The target is the Fe2+/Zn2+ uptake regulation protein from Nostocales.

Target sequence: MKKQASEIVQILKSKGLRVTPQRFAVYSNLLNRQDHPTAEQILISLNQDSPTSSQATIYSSLQALRDVGLVREVLLDEGVCRYDANIASHHHFRCNKCGSIEDIDWQQVEGISFKGLRSGLTVDNYELTVRGVCDSCQN

Starting binder sequence: NNDEELSDENIEAIREDVKKLIKIVKEEMKENPELEELLGSYLDEFKEMYVLASNADKLSRKERRKLVRRYRKYKKGLYMTLQ

Folding the sequences together gives this model.
């Protein structure tokens, strides 16, 4: 764990962030999960044994991490913001029935064409959200 | 129990434990220079808690509750970091 802590601290420093216990805790939490939590779910997770973290502290930590590119917002549902420490380009599958979110590797989606875009646009990146029904929800 | 949690006896136990945690953090900072900024933040938090607990007679019930919760959070966070 000291080795992982040292790696996390170096990442935070490399982005110019002051390394605080809250930023470390929030980033560490996101790195160790793949369920794309909301800020409230992060708060609950961090307070499972200690109920003293505040929503304000969680949101400020997430904003700082997002501003330096260590965390992304994943806006898959109307009015629900989720967070992901996996910042490499990838896509998402979102189940319309249970709300589960699953990462789709970039290379699993092929054949995307941008030839239909107006000529004034330069495409730097894209991300897909594939919506459907997961195997668990198909009965 | 709220009464036990905020008692003078419990706040004194926290003060004594925070004193030990300060020693632990200082030792770990020496052994792990790459963690100095993070552990320094823990050290600052524990030093403030030590001062508050040392002046427990000046703390309201709400302030005592905040101190107890803060102590639990930072103690757990420290051990998770050092694991």

Every structure and every effect on binding described here is a computed prediction, and none has been measured.

What is the verdict on changing the binder's R to Y at position 69 and T to V at position 81: tighter, looser or the same predicted binding? Tighter. Both sit in helix 3. T81 only grazes the target's M1, K2, A5 and F24, whereas V81 settles against F24, plausibly because a fully nonpolar side chain suits that ring. Position 69 trades a faint contact with target T52 for one with S53. This step cannot divide the credit, and both substitutions enter the current lead.

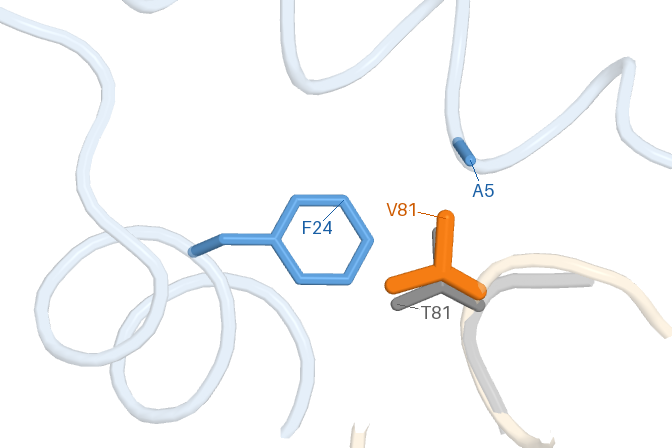
T to V at binder position 81 near target A5 and F24, with the old side chain gray, the new one orange and target residues blue. In every panel, a dashed line is a polar contact in that particular model; only those that persist from model to model count as bonds in the text.

By the best estimate, do K to E at position 30 and E to D at position 34 strengthen, weaken or preserve binding? They roughly preserve it. Position 30, in helix 1, has no lasting contact with the target either way. In helix 2, the shorter D34 keeps the hydrogen bond to target S6, though it no longer rests against that residue. Neither substitution is kept.

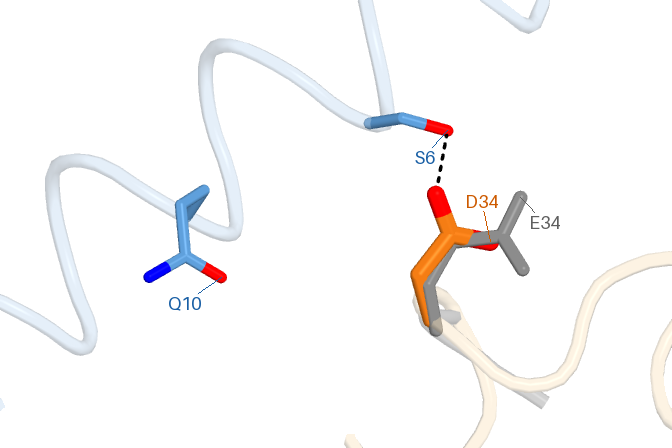
E to D at binder position 34, with target S6 and Q10.

Is any binding penalty predicted from Y to W at position 42 and K to R at position 76? Yes, a penalty. In the current lead, Y42 in helix 2 lies against target P21, and K76 in helix 3 forms a salt bridge with target D49. The variant cannot be placed reliably, so its contacts are unknown. Arginine retains the positive charge, which makes the bulkier tryptophan a tentative suspect. Both are dropped.

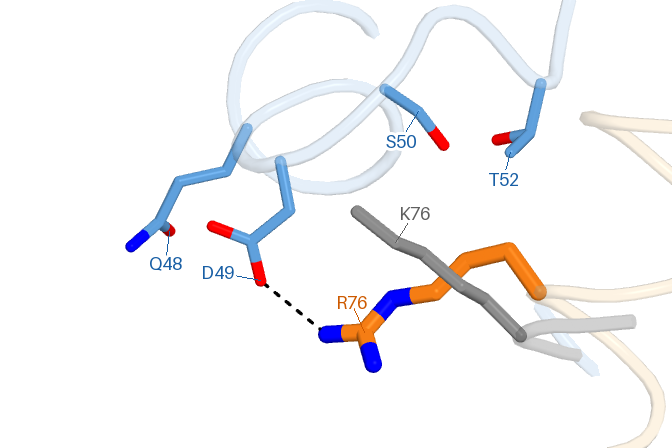
K to R at binder position 76, with target Q48, D49, S50 and T52.

Which way does predicted affinity move with L to Y at position 38 and K to Y at position 76? Sharply downward. L38, in helix 2, nestles among the target's nonpolar V9, V19, P21 and F24. Tyrosine brings a large ring and a hydroxyl to that site, while at position 76 it removes the charge that pairs with target D49. Either could hurt, and no dependable arrangement emerges to tell them apart. The current lead stands.

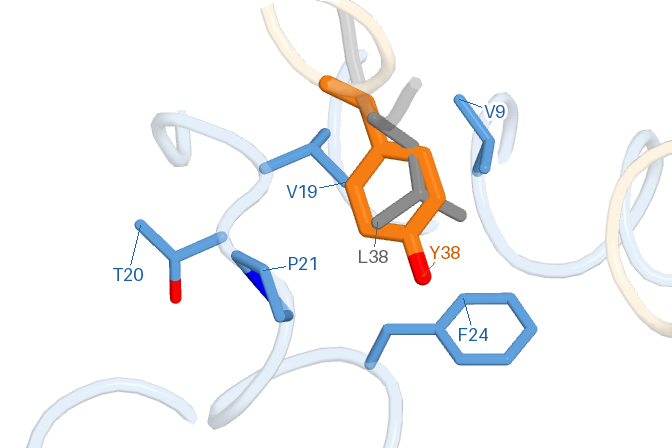
L to Y at binder position 38, with target V9, V19, T20, P21 and F24.

Is binding expected to be tighter, looser or the same with L to T at position 38 alone? Much looser, so leucine stays. The variant's placement is uncertain, but this time a single substitution is responsible. Threonine is shorter and more polar than leucine, and probably cannot fill the greasy patch formed by target V9, V19, P21 and F24.

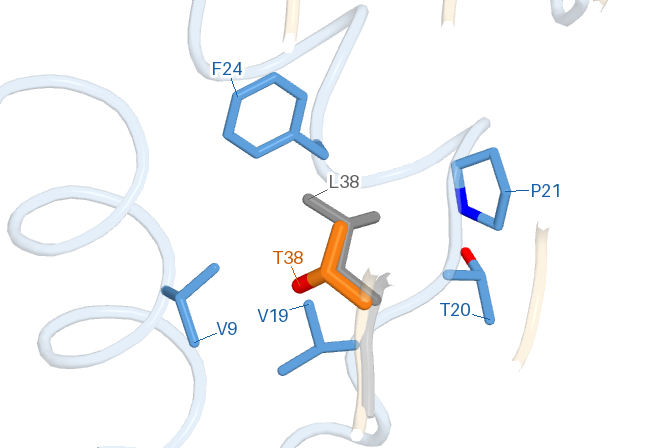
L to T at binder position 38, laid onto the earlier design's pose, with target V9, V19, T20, P21 and F24.

Does K to W at position 73 strengthen, weaken or preserve binding, as far as can be estimated? It strengthens it greatly, by this estimate. K73, in helix 3, merely brushes target S53. W73 spreads across target P21, Q22, A25, S50 and T52 and hydrogen-bonds to the backbone of L46. Its broad ring and NH group seem well matched to a surface that mixes nonpolar and polar atoms. Nearby, the binder's Y69 backbone gains a hydrogen bond to target T52, and K76 gains one to target Q48. W73 joins the current lead.

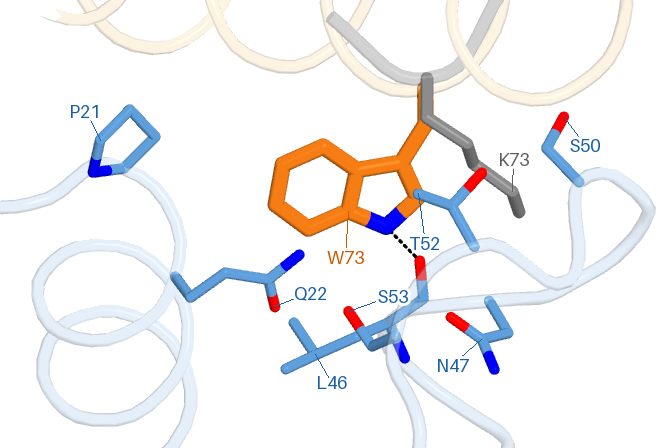
K to W at binder position 73, with target P21, Q22, L46, N47, S50, T52 and S53.

Does D to E at position 3 carry a predicted binding penalty? None to speak of, and no bonus either. This loop residue near the binder's N-terminus makes no persistent contact with the target in either form, and its charge is unchanged. The binder's W73 loses touch with target S50, at no evident cost. D3 is retained.

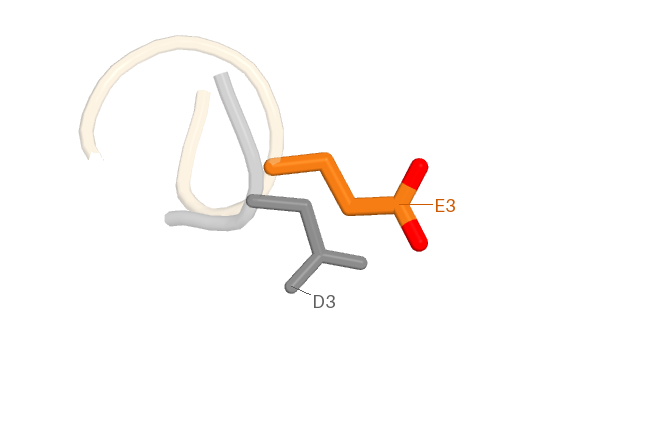
D to E at binder position 3, with no target residue close enough to be drawn.

Where does modelled affinity go with Y to R at position 69? Downward. In the current lead, Y69 leans on target S50 and P51. Arginine, the starting residue, keeps the P51 contact and the backbone hydrogen bond to T52 but gives up S50. A new hydrogen bond from the binder's W73 to target N47 does not make up the difference. A flat ring probably covers this target loop better than a flexible, charged chain, and Y69 stays.

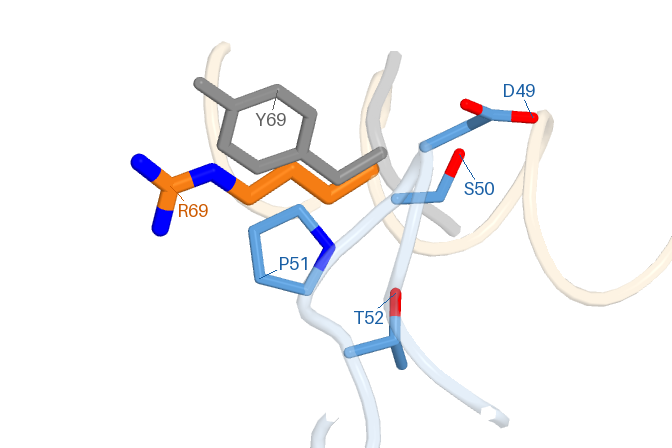
Y to R at binder position 69, with target D49, S50, P51 and T52.

What is the call on E to D at position 34 by itself: tighter, looser or the same in the prediction? About the same. As before, aspartate holds the hydrogen bond to target S6 while shedding glutamate's additional side-chain contact with it. Either acid apparently reaches the serine well enough, and the current lead keeps E34.

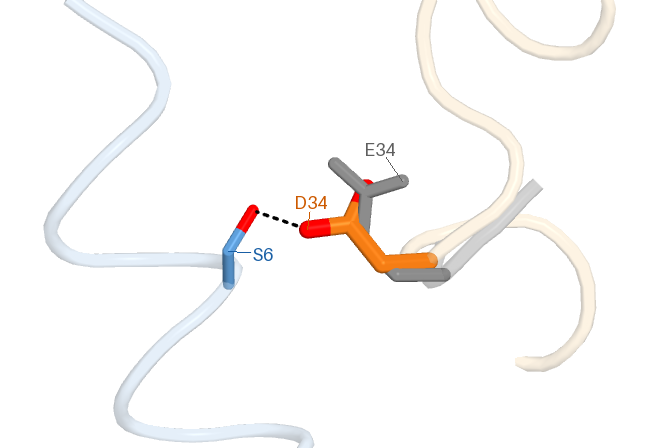
E to D at binder position 34, with target S6.

Would E to A at position 34 and Y to A at position 74 be estimated to strengthen, weaken or preserve binding? Weaken it, and by a lot. A34 loses the hydrogen bond to target S6 and only skims S6 and V9. In helix 3, A74 no longer reaches target P21, where the tyrosine rests. The binder's L35, L38 and W73 also lose contact with target V9, P21 and S50, respectively, although its S41 gains a hydrogen bond to the V19 backbone. Trimming both side chains seems to loosen the wider interface, but their shares are unknown. Neither alanine is adopted.

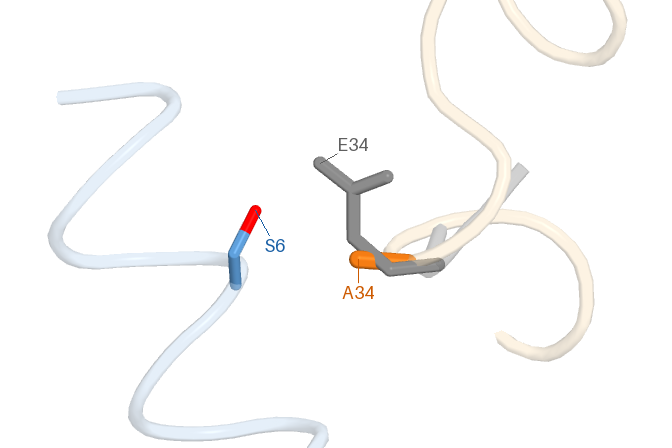
E to A at binder position 34, with target S6.

Is there a computed binding penalty for W to S at position 73 and Q to Y at position 83? Yes, a heavy one. Of the broad target surface under tryptophan, little S73 touches only T52, and the bond to the L46 backbone disappears. The binder's Y69 lets go of target P51 and T52, and K76 of target Q48. At the C-terminus, Q83's backbone hydrogen bonds with target M1 and K2 give way to a glancing contact between Y83 and M1. Losing tryptophan is probably the larger cost, though the pair cannot prove it. Both are discarded.

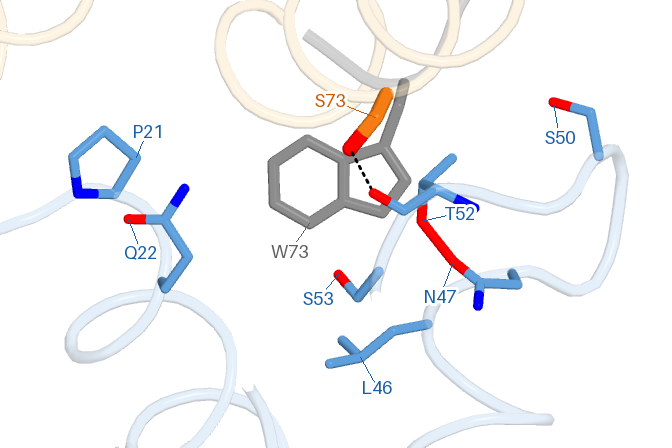
W to S at binder position 73, with target P21, Q22, L46, N47, S50, T52 and S53.

In which direction does L to F at position 38 shift expected affinity? Downward. Phenylalanine still meets target V9, V19 and F24, and touches T20 in place of P21. Along the same helix, the binder's E34 loses its hold on target S6, and L35 parts from target A5. The ring is suitably nonpolar, but its bulk may nudge helix 2 out of position. L38 remains.

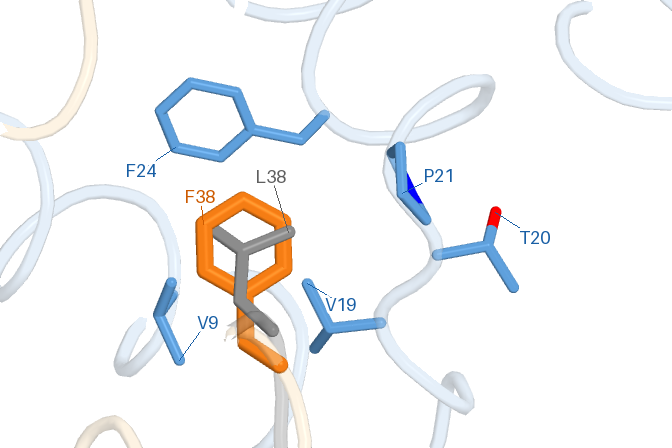
L to F at binder position 38, with target V9, V19, T20, P21 and F24.

Do E to Q at position 34 and L to Y at position 38 give tighter, looser or the same modelled binding? Far looser. There is no trustworthy picture of what becomes of the hydrogen bond to target S6 or the nonpolar cluster around target V9. Glutamine can still form hydrogen bonds, and every replacement for L38 so far has come with a loss, so tyrosine is the likelier cause. The current lead is unchanged.

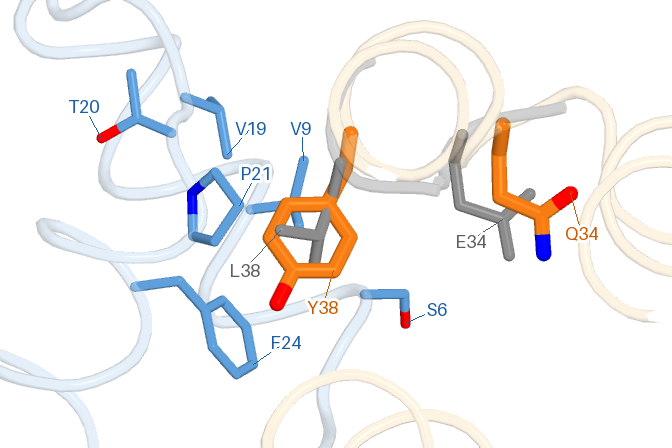
L to Y at binder position 38 and E to Q at position 34, with target S6, V9, V19, T20, P21 and F24.

What is the best estimate for S to G at position 41: is binding strengthened, weakened or preserved? Strengthened, by this estimate. S41, in helix 2, sits against target P21, which glycine hardly reaches. The binder's E34 also has less contact with target S6, and W73 slips off P21. These losses do not explain the gain, and glycine usually makes a helix less stable. G41 nevertheless enters the current lead.

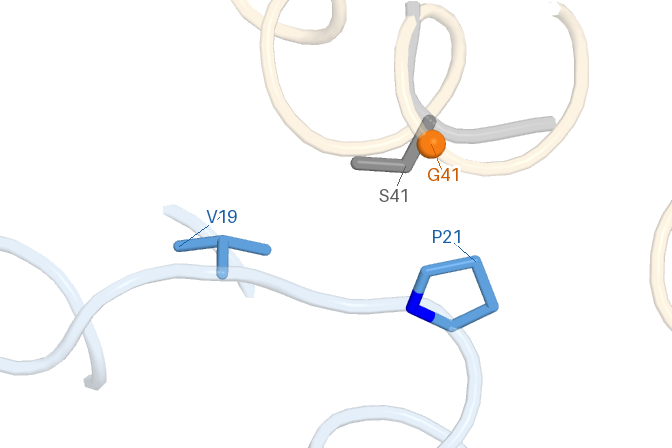
S to G at binder position 41, with target V19 and P21.

Should any binding penalty be expected from K to R at position 76 and M to F at position 80? None; the prediction is a bonus. K76 by now has only a light touch on target Q48. R76 lies along Q48 and hydrogen-bonds to the backbone of L46 and N47, a job suited to arginine's fan of hydrogen-bond donors. Also in helix 3, M80 has no regular partner, whereas F80 presses against target F24 and S28. The binder's L38 loses its contact with target P21. Either substitution could supply the gain, and both are carried forward.

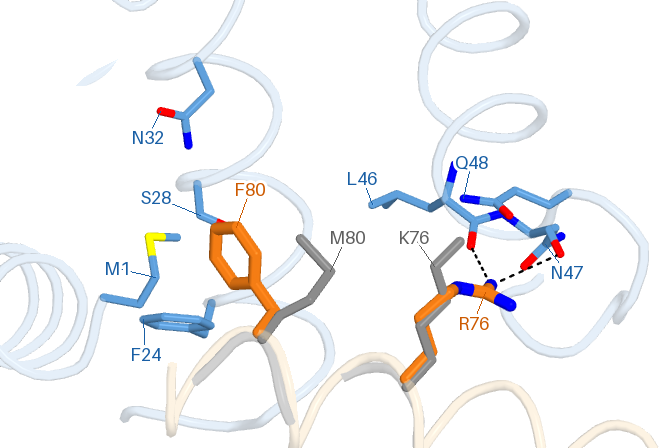
K to R at binder position 76 and M to F at position 80, with target M1, F24, S28, N32, L46, N47 and Q48.

Which way do Y to E at position 42 and R to H at position 76 take predicted affinity? Steeply downward. Glutamate puts a charge where a ring rests on target P21, and histidine is probably too short to reproduce arginine's bonds to the target backbone at L46 and N47. With the variant's position on the target unresolved, both explanations remain guesses. Y42 and R76 stay.

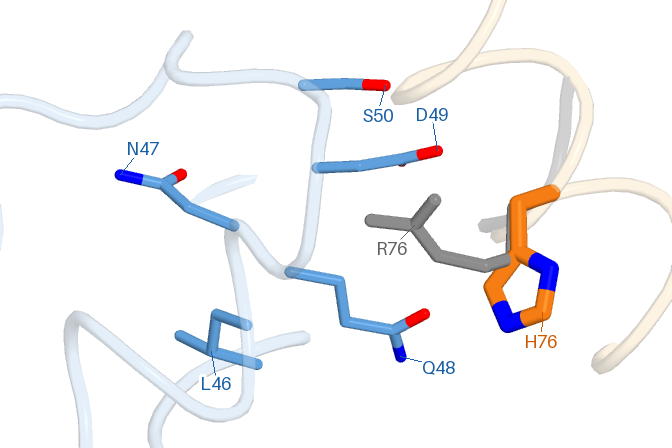
R to H at binder position 76, laid onto the earlier design's pose, with target L46, N47, Q48, D49 and S50.

How is W to K at position 73 judged: tighter, looser or the same computed binding? Much looser. W73 covers target Q22, A25 and T52 and hydrogen-bonds to N47 and the L46 backbone, while lysine offers just a hydrogen bond to S53. The binder's Y69, Y74 and R76 also lose hydrogen bonds to target T52, Q22 and L46, respectively. Tryptophan thus appears to steady its neighbors as well as making contacts of its own, and it is kept.

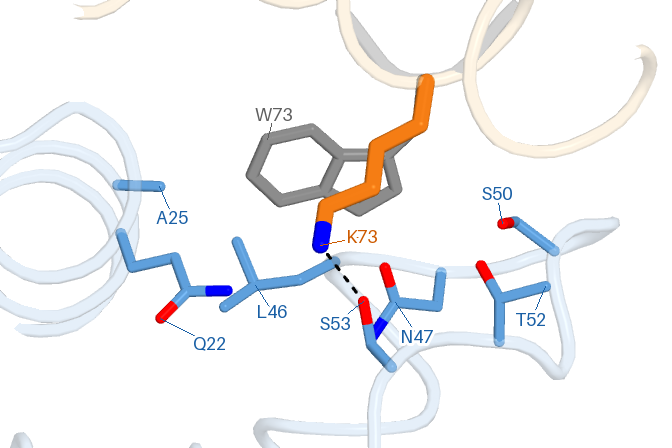
W to K at binder position 73, with target Q22, A25, L46, N47, S50, T52 and S53.

The best design overall combines G41, Y69, W73, R76, F80 and V81. It is predicted to bind far better than the starting design, with a confidently modelled interface.

Final binder sequence: NNDEELSDENIEAIREDVKKLIKIVKEEMKENPELEELLGGYLDEFKEMYVLASNADKLSRKERRKLVYRYRWYKRGLYFVLQ

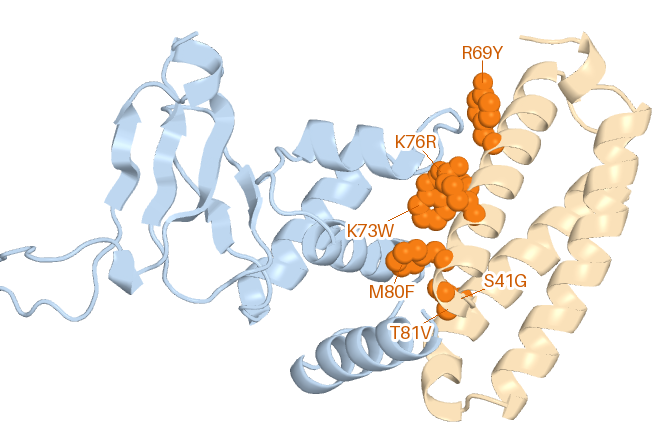
The whole final complex, with the target pale blue, the binder pale orange and side chains that differ from the start as orange spheres.

On helix 3 of the binder, the predictions favor tryptophan at position 73 above all, covering target Q22, A25 and T52 and bonding to L46 and N47. Tyrosine at 69 suits target S50 and P51 better than arginine does. Y74 contacts target P21 and Q22, R76 reaches the backbone at L46 and N47, and nonpolar F80 and V81 meet F24, although these four are never tested singly.

On helix 2, they favor leucine at position 38, a medium-sized nonpolar side chain for target V9, V19 and F24, supported by L35 and E37. Position 34 accepts either acid beside target S6, Y42 rests on target P21, and glycine is preferred to serine at 41 for unclear reasons.

The predictions argue against lysine at 73 and against a small polar or bulky aromatic residue at 38. They also caution, on evidence from paired substitutions only, against serine at 73, alanines at 34 and 74, tryptophan or glutamate at 42, and tyrosine or histidine at 76.